# Edits to a nanobody designed against a Bacillales DUF4097 family protein

The target is a DUF4097 family beta strand repeat-containing protein from Bacillales.

Target sequence: MLLRLLFQAVLSKKLETKNDDIILSEVNIKGSVDASLSNGNIEVTKVAVDDALKLKTKNGDITGTVKGSYDVFRISSKASKGKNNLPEDKREGAKTLEVSSNNGDISLEFVD

Starting nanobody, numbered sequentially along the chain: EVQLVESGGGLVQAGGSLRLSCVASGITLGDSLNAWYRQPPGNERDWVATIFEDKTRYADSVKGRFTVSRDNAKNTLYLQMNSLEPEDTATYYCWDARANIWGQGTLVTVSS

Structure prediction before any mutation:
């Protein structure tokens, strides 16, 4: 599913699916994004949030780019059975990034 | 032009208090996540406090001693710092997430 939002109005956005990939491209959300799925990948490209970005899949990879500097994010991440390029617990930061996958890899980069 | 200007820094004895201000022009603070960061001499910039809508968060090192607040009528972000310790010595910066801009900083020196 491709979701493109260009508003700075609010609004936390919750995305939930079972068996389809979640693809967020160049989305700027004033609040938070909470995306979860059971079987499939989450791909983000230059996604910006003002408060929190939460990405969860059971079986699939979480990859892409998050807009913002690494040092502005508090990070909680877990790849139970895969590779993870993020720290599992970086407790200091103005924004929140939460990312987990049971059976997949996490590979996120930070861009301006 | 868009600008954040911090003030209120200075020299204070341990146990004392200071209130920092950050006045914004060219943007409206009340629509964004705002934060205070600090950079101790010779060290990296550390997160201090965040305010977004009706929520505040604090670094563990300042929780209970510092309070972030915002006066939307004055377009000003505040940091009330109580029970100051020498380890709080740093240049304090305010940050606006939506515009991704930083102020020039205000120096706080806490003497023992």
């Amino acid at each position: 599913m491709l979701l493109r939002l260009l508003f700075q109005a609010v609004l936390s956005k919750k995305l939930e699916t079972k068996n389809d990939d979640i693809i967020l491209s160049e989305v700027n959300i004033k609040g938070s994004v909470d995306a979860s799925l059971s079987n499939g990948n989450i791909e983000v490209t230059k996604v910006a949030v003002d408060d929190a970005l939460k990405l969860k899949t059971k079986n699939g990879d979480i990859t892409g780019t998050v807009k913002g500097s690494y040092d502005v994010f508090r990070i909680s991440s877990k790849a139970s059975k895969g590779k993870n390029n993020l720290p599992e617990d970086k407790r200091e930061g103005a924004k929140t990034l939460e990312v987990s996958s049971n059976n997949g890899d996490i590979s996120l980069e930070f861009v301006d | 032009e868009v600008q954040l200007v911090e003030s209120g820094g200075g020299l204070v004895q341990a146990g004392g208090s200071l209130r920092l201000s950050c006045v914004a022009s060219g943007i409206t603070l009340g629509d964004s996540l705002n934060a205070w960061y600090r950079q101790p001499p010779g060290n990296e910039r550390d997160w201090v406090a965040t305010i977004f809508e009706d929520k505040t968060r604090y670094a563990d090192s300042v929780k209970g001693r510092f309070t972030v607040s915002r006066d939307n009528a004055k377009n000003t972000l505040y940091l009330q710092m109580n029970s100051l310790e020498p380890e709080d010595t740093a240049t304090y910066y305010c940050w606006d997430a939506r515009a991704n801009i930083w102020g020039q900083g205000t120096l706080v020196t806490v003497s023992s």

All structures and binding effects described here are computational predictions, and none has been measured experimentally.

(1) Once R98→Y is introduced, the binder is predicted to bind about as tightly as the starting design, which remains the baseline. In CDR3, R98 forms a salt bridge with target D50 but also lies against the like-charged target K30. Tyrosine packs against both residues without carrying a charge. Losing the attraction may roughly cancel the benefit of removing the repulsion.

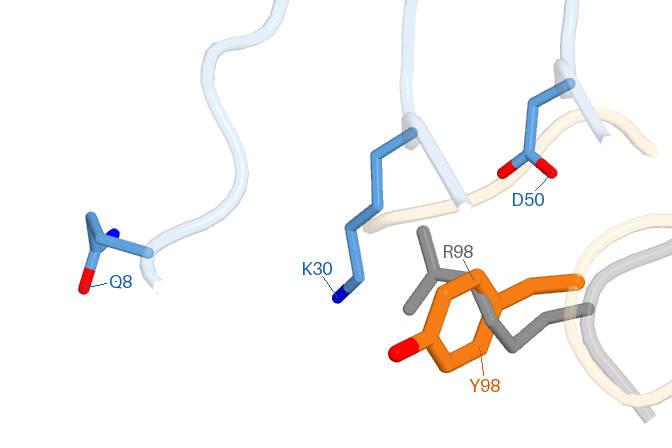
R98→Y beside target Q8, K30 and D50, with the old side chain in gray, the new one in orange and target residues in blue. Each close-up shows one of several predicted models, with close polar atoms joined by dashes; the text counts only contacts that most of the models share.

(2) Engineered into the baseline, T50→L loosens predicted binding. T50, in CDR2, packs against target A94 and hydrogen-bonds to its backbone. Leucine is larger and has no hydroxyl, so it may fit poorly this close to the target's main chain. The candidate cannot be placed reliably on the target, which leaves its contacts unknown.

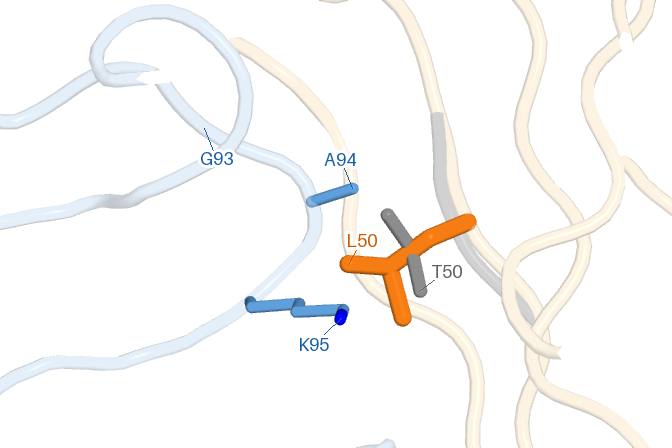
T50→L laid onto the baseline pose, with target G93, A94 and K95.

(3) In silico, T50→S + R57→K should lower affinity for the target. Both CDR2 residues engage one target loop, T50 bonding to the backbone of A94 and R57 to that of G93 and A94. Serine lacks threonine's methyl group, and lysine lacks the broad guanidinium group that can reach several backbone oxygens. Either loss could matter, but the edits come together and yield no dependable pose.

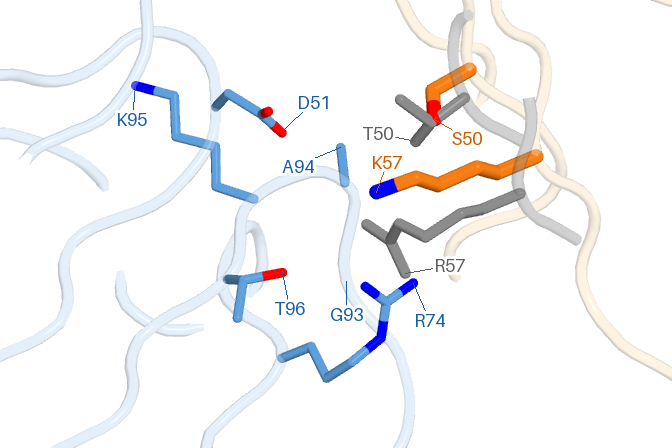
T50→S + R57→K near target D51, R74 and G93 to T96.

(4) The modelled complex between the target and the D31→G candidate is much weaker than that of the baseline. D31, in CDR1, forms a salt bridge with target K30. Glycine removes the charge and allows the loop more freedom. No well-defined binding arrangement emerges, which suggests that the salt bridge, the loop's shape or both help to position the binder.

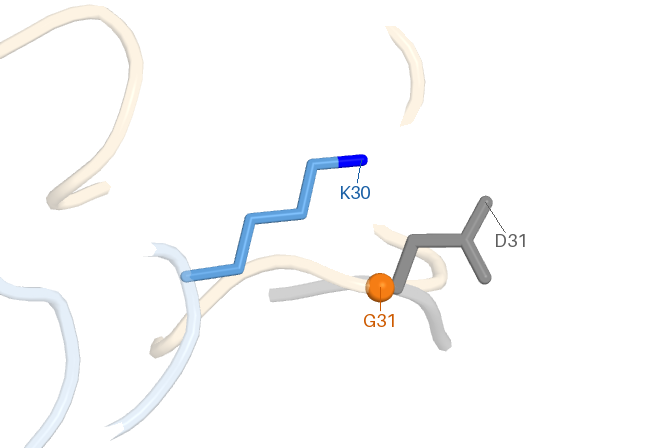
D31→G beside target K30.

(5) With A97→D introduced, the design is expected to become a weaker binder. A97, in CDR3, only grazes target D50 and K95. Aspartate could in principle pair with the lysine, but it also brings a negative charge toward D50. That repulsion is a plausible cause, although the candidate's placement is too uncertain to show it.

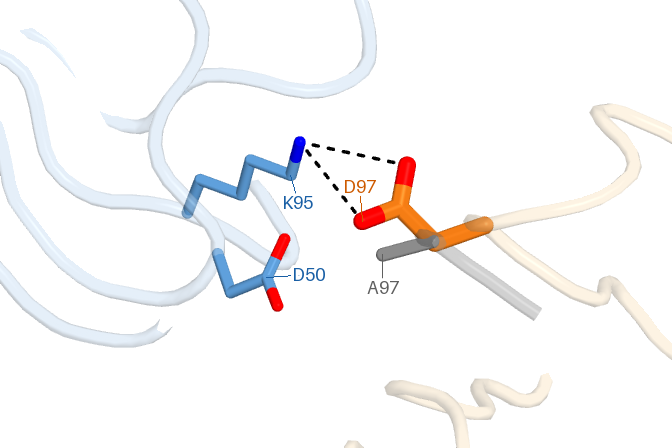
A97→D with target D50 and K95.

(6) Built into the baseline, A97→S tightens computed binding, and the edit is carried forward. Where alanine makes only marginal contact, serine packs against target D50 and hydrogen-bonds to the D50 backbone and to target K95. Binder L33 also gains packing with target K95, and binder R98 with target D50. A small, neutral hydroxyl appears well suited to a site flanked by opposite charges, since it can engage both residues and repels neither.

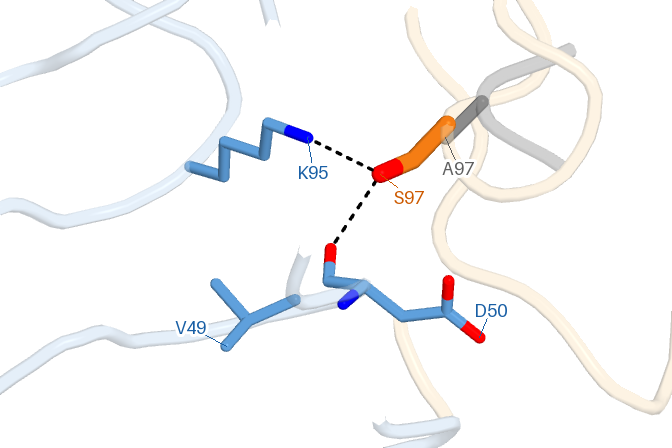
A97→S with target V49, D50 and K95.

(7) In silico, W95→R should reduce affinity relative to the new baseline. The CDR3 tryptophan rests on target V72, A94 and K95, which offer nonpolar surface to a flat ring. With arginine, the binder adopts a different pose, in which the new side chain contacts target E92 and forms a salt bridge with it. This charge pair apparently does not compensate for the original packing.

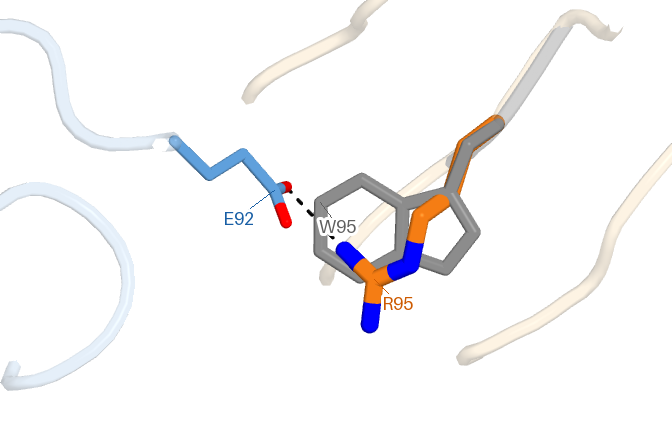
W95→R and target E92, with the baseline binder laid onto the candidate's pose.

(8) The R57→E candidate is predicted to bind far less tightly than the baseline. Binder R57 lies against target R74, so reversing its charge might seem to replace a repulsion with an attraction. However, R57 also donates hydrogen bonds to the backbone of target G93 and A94, which glutamate cannot do. No reliable pose is found, and the backbone bonding probably matters more than the neighbouring charge.

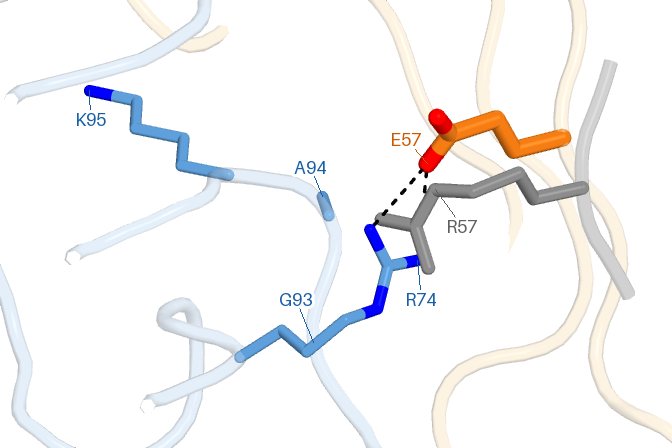
R57→E with target R74, G93, A94 and K95.

(9) Once F52→Y is introduced, the design is computed to be neither a tighter nor a weaker binder, and the baseline keeps F52. Both rings pack against target D51 from CDR2. The added hydroxyl makes no new bond to the target, which is consistent with the unchanged result.

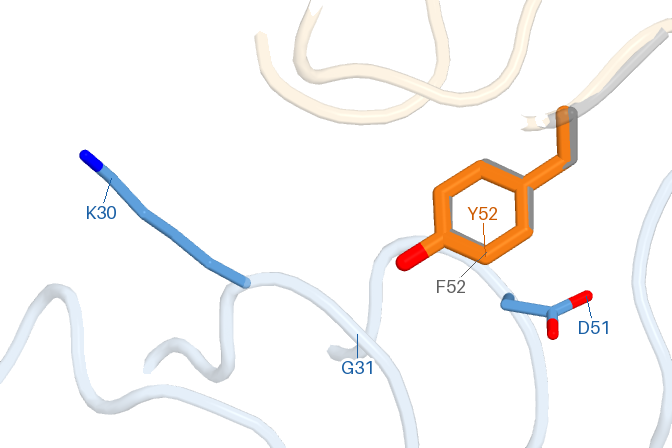
F52→Y with target K30, G31 and D51.

(10) Engineered into the baseline, W95→Y strengthens predicted binding, and Y95 joins S97 in the design. Tyrosine keeps the packing with target V72 and K95 but gives up that with A94. Binder L33 and Y37 also lose packing with target K95 and V72, respectively, and binder T50 loses its hydrogen bond to target A94. The smaller ring may sit more comfortably, but these contacts do not explain the gain.

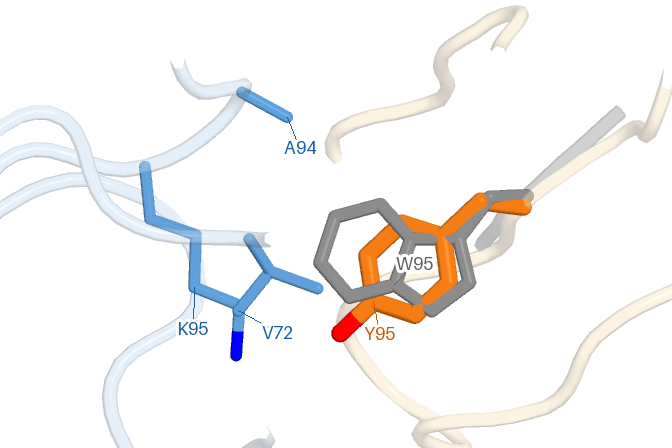
W95→Y with target V72, A94 and K95.

(11) By computation, R57→Y + Y95→E should lower affinity sharply. The first edit removes the guanidinium group that bonds to the backbone of target G93 and A94. The second replaces a ring resting on target V72 and K95 with a carboxylate, which could complement the lysine but is a poor partner for valine. The candidate has no trustworthy pose, and the loss cannot be divided between the edits.

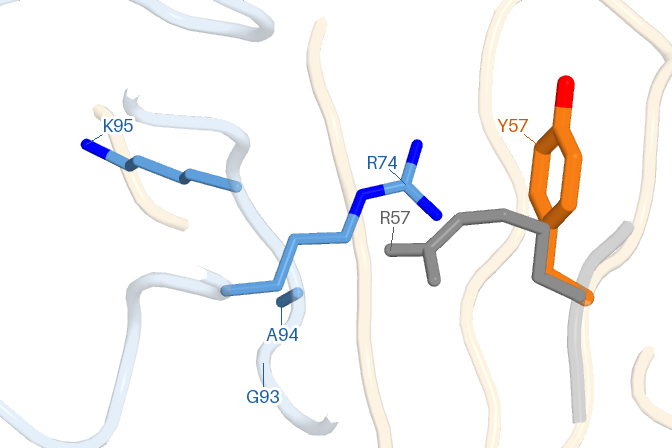
R57→Y laid onto the baseline pose, with target R74, G93, A94 and K95.

(12) The complex between the target and the A59→I + N100→Y candidate is predicted to be much looser than that of the baseline. A59 in CDR2 and N100 in CDR3 only brush target E92 and G68, respectively. Isoleucine now packs against E92, and tyrosine against target A48, K67 and G68. Binder Y37 regains packing with target V72, while binder R98 loses packing with target D50. The larger side chains thus add contact without benefit, and the contacts do not account for so large a loss.

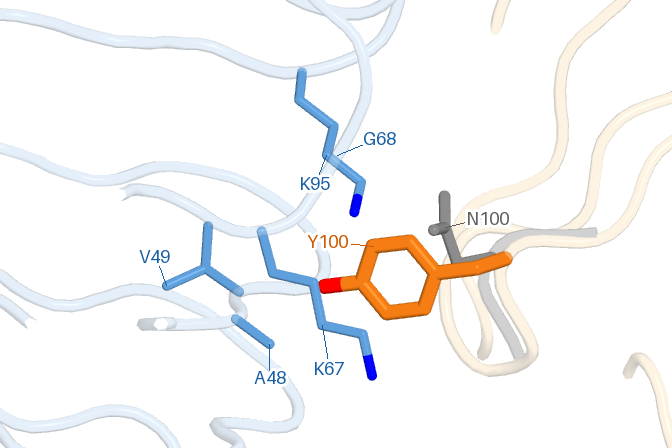
N100→Y with target A48, V49, K67, G68 and K95.

(13) Once L33→V + R98→F is introduced, the design becomes a tighter binder in the model, and both edits enter the baseline. In CDR1, valine retains leucine's contacts with target D50 and A94, adds D51 and bonds to D50 through its own backbone. F98 gives up arginine's salt bridge with target D50 and its repulsion with K30. It spreads across target A9, N28, I29, K30 and D50, and its backbone also bonds to D50. Binder S32 gains a hydrogen bond to target D50, and binder D31 packs against target K30. Target A94 gains packing from binder T50 and loses it from Y37 and W47. Broader packing and the bonds around D50 may together explain the gain, but neither edit is tested alone.

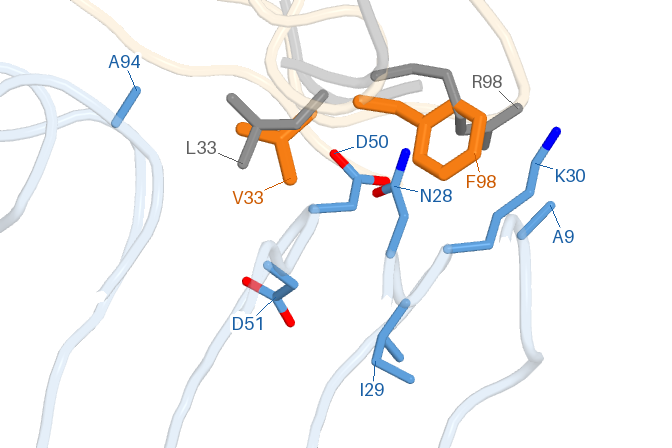
L33→V + R98→F with target A9, N28 to K30, D50, D51 and A94.

(14) Added to the baseline, F52→N tightens modelled binding and is carried forward. Phenylalanine simply lies against target D51, whereas asparagine hydrogen-bonds to it. Binder V33 loses its contact with target A94. A short amide seems to meet this acidic residue at a suitable distance, which would also explain why tyrosine, with its hydroxyl much farther out, brings no gain in candidate 9.

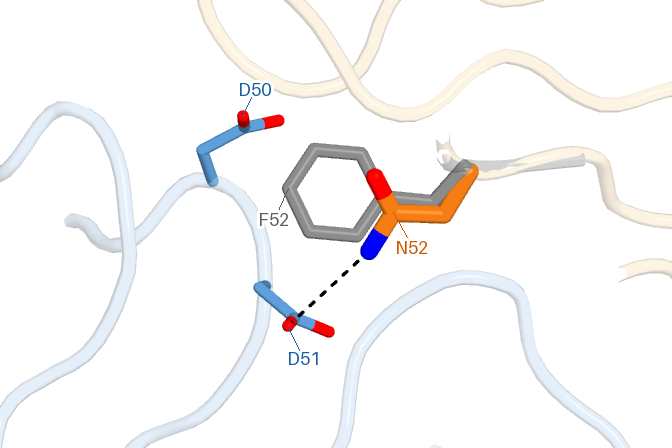
F52→N with target D50 and D51.

(15) In silico, Y95→W + F98→M should greatly lower affinity. Tryptophan touches the same target residues as tyrosine now does: V72, A94 and K95. Methionine keeps the backbone bond to target D50 but packs only against K30, whereas phenylalanine also covers N28, I29 and D50. Binder Y37 loses packing with target D71 and V72, and binder S97 loses its backbone bond to target K95. Both edits may contribute, since one reverses the gain of candidate 10 and the other narrows the contact surface.

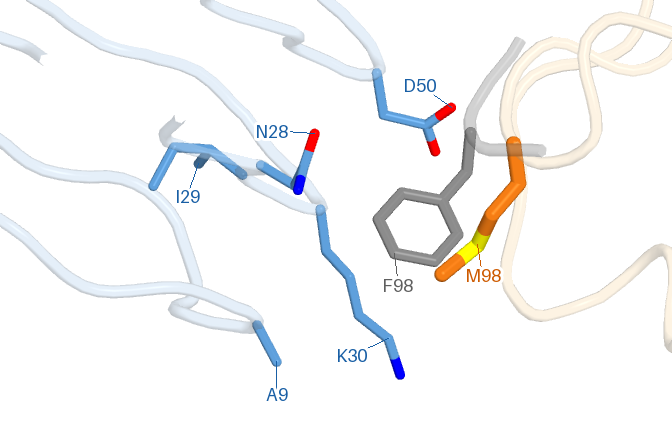
F98→M with target A9, N28, I29, K30 and D50.

(16) The F98→D candidate is expected to hold the target far less tightly than the baseline does. Aspartate forms a salt bridge with target K30 and keeps the backbone bond to target D50, but it sits near D50's negative charge and loses the ring's packing with N28, I29 and D50. Binder D31 no longer packs against target K30, nor binder Y37 against target D71 and V72. Either charge at position 98 meets a like-charged neighbour, so a neutral ring probably suits the site better.

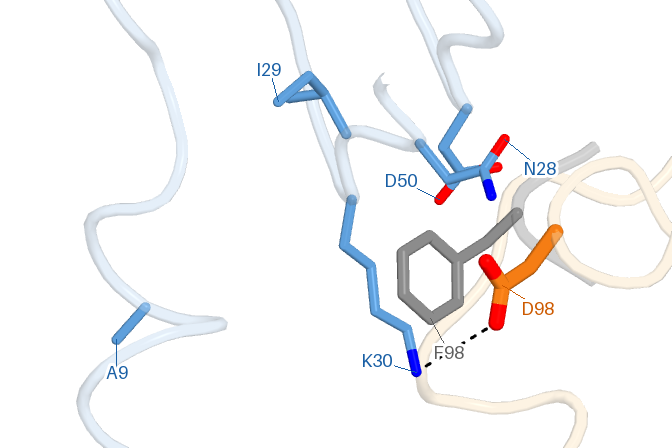
F98→D with target A9, N28, I29, K30 and D50.

(17) With T50→K + Y95→F in place, the design is predicted to be a much weaker binder. Lysine keeps threonine's packing with target A94 and adds a hydrogen bond to its backbone and a salt bridge with target D51. Phenylalanine, like tyrosine, contacts target V72, A94 and K95. Elsewhere, binder Y37 loses packing with target D71 and V72, and binder R57 with target R74. The long lysine may disturb its neighbours, or the tyrosine hydroxyl may matter, but this candidate cannot distinguish the two.

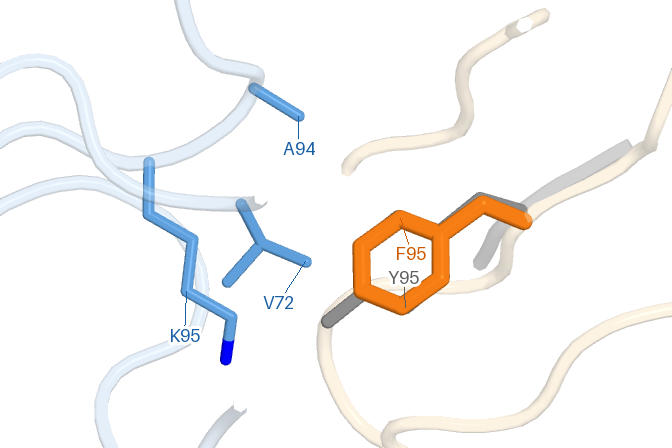
Y95→F with target V72, A94 and K95.

(18) Engineered into the baseline, R57→W markedly loosens predicted binding. Here R57 packs against target R74 and bonds to the backbone of target G93. Tryptophan removes the like-charge pairing, but its rigid ring probably cannot reproduce arginine's reach and bonding geometry. As with every other replacement tried at this position, the binder's placement becomes uncertain.

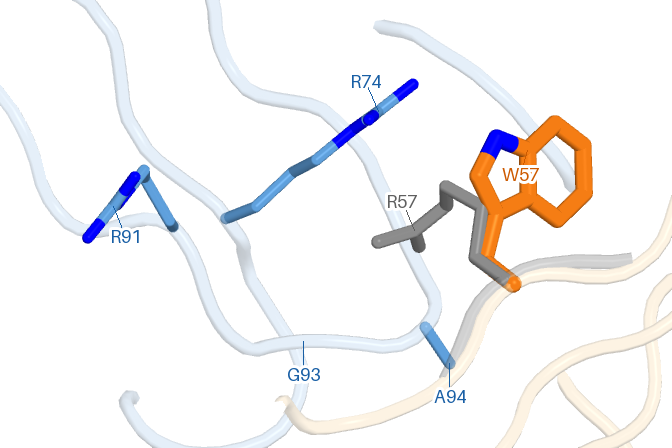
R57→W laid onto the baseline pose, with target R74, R91, G93 and A94.

The best design overall is candidate 14, which carries L33→V + F52→N + W95→Y + A97→S + R98→F. It is predicted to bind far better than the starting design, and its interface is modelled with confidence.

Final sequence: EVQLVESGGGLVQAGGSLRLSCVASGITLGDSVNAWYRQPPGNERDWVATINEDKTRYADSVKGRFTVSRDNAKNTLYLQMNSLEPEDTATYYCYDSFANIWGQGTLVTVSS

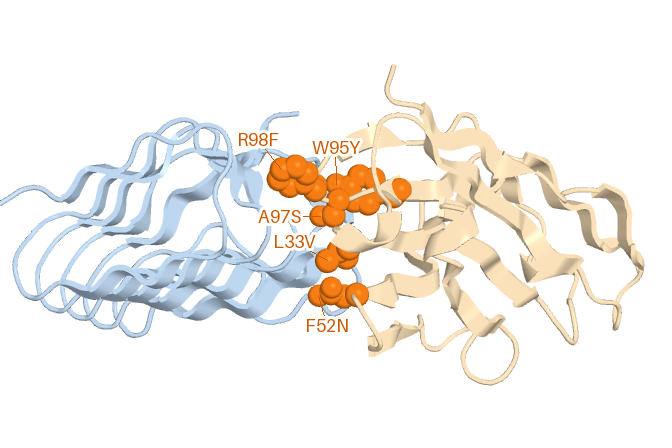
The whole final complex, with the target in pale blue, the binder in pale orange and side chains that differ from the start as orange spheres.

The predictions favor a binder that meets target D50 and D51 with neutral hydrogen-bonding groups, supplied by S32, N52, S97 and the backbones of V33 and F98. Beside them, binder D31 pairs with target K30, and phenylalanine at 98, introduced together with V33, covers target N28 to K30. Binder position 95 favors a ring against target V72, A94 and K95, with tyrosine preferred to tryptophan. The target loop from E92 to A94 is best served by the small T50 and the backbone-bonding R57, assisted by framework W47. Other framework residues, Y37, R45 and W102, engage the target's helical segment at D71 and V72.

The predictions disfavor glycine at binder position 31, leucine at 50, replacement of R57, a charge at 95 and aspartate at 97 or 98, as well as the bulkier pairing of I59 and Y100. A new salt bridge is not sufficient in itself, since the candidates that gain one while giving up established packing are all computed to bind more weakly.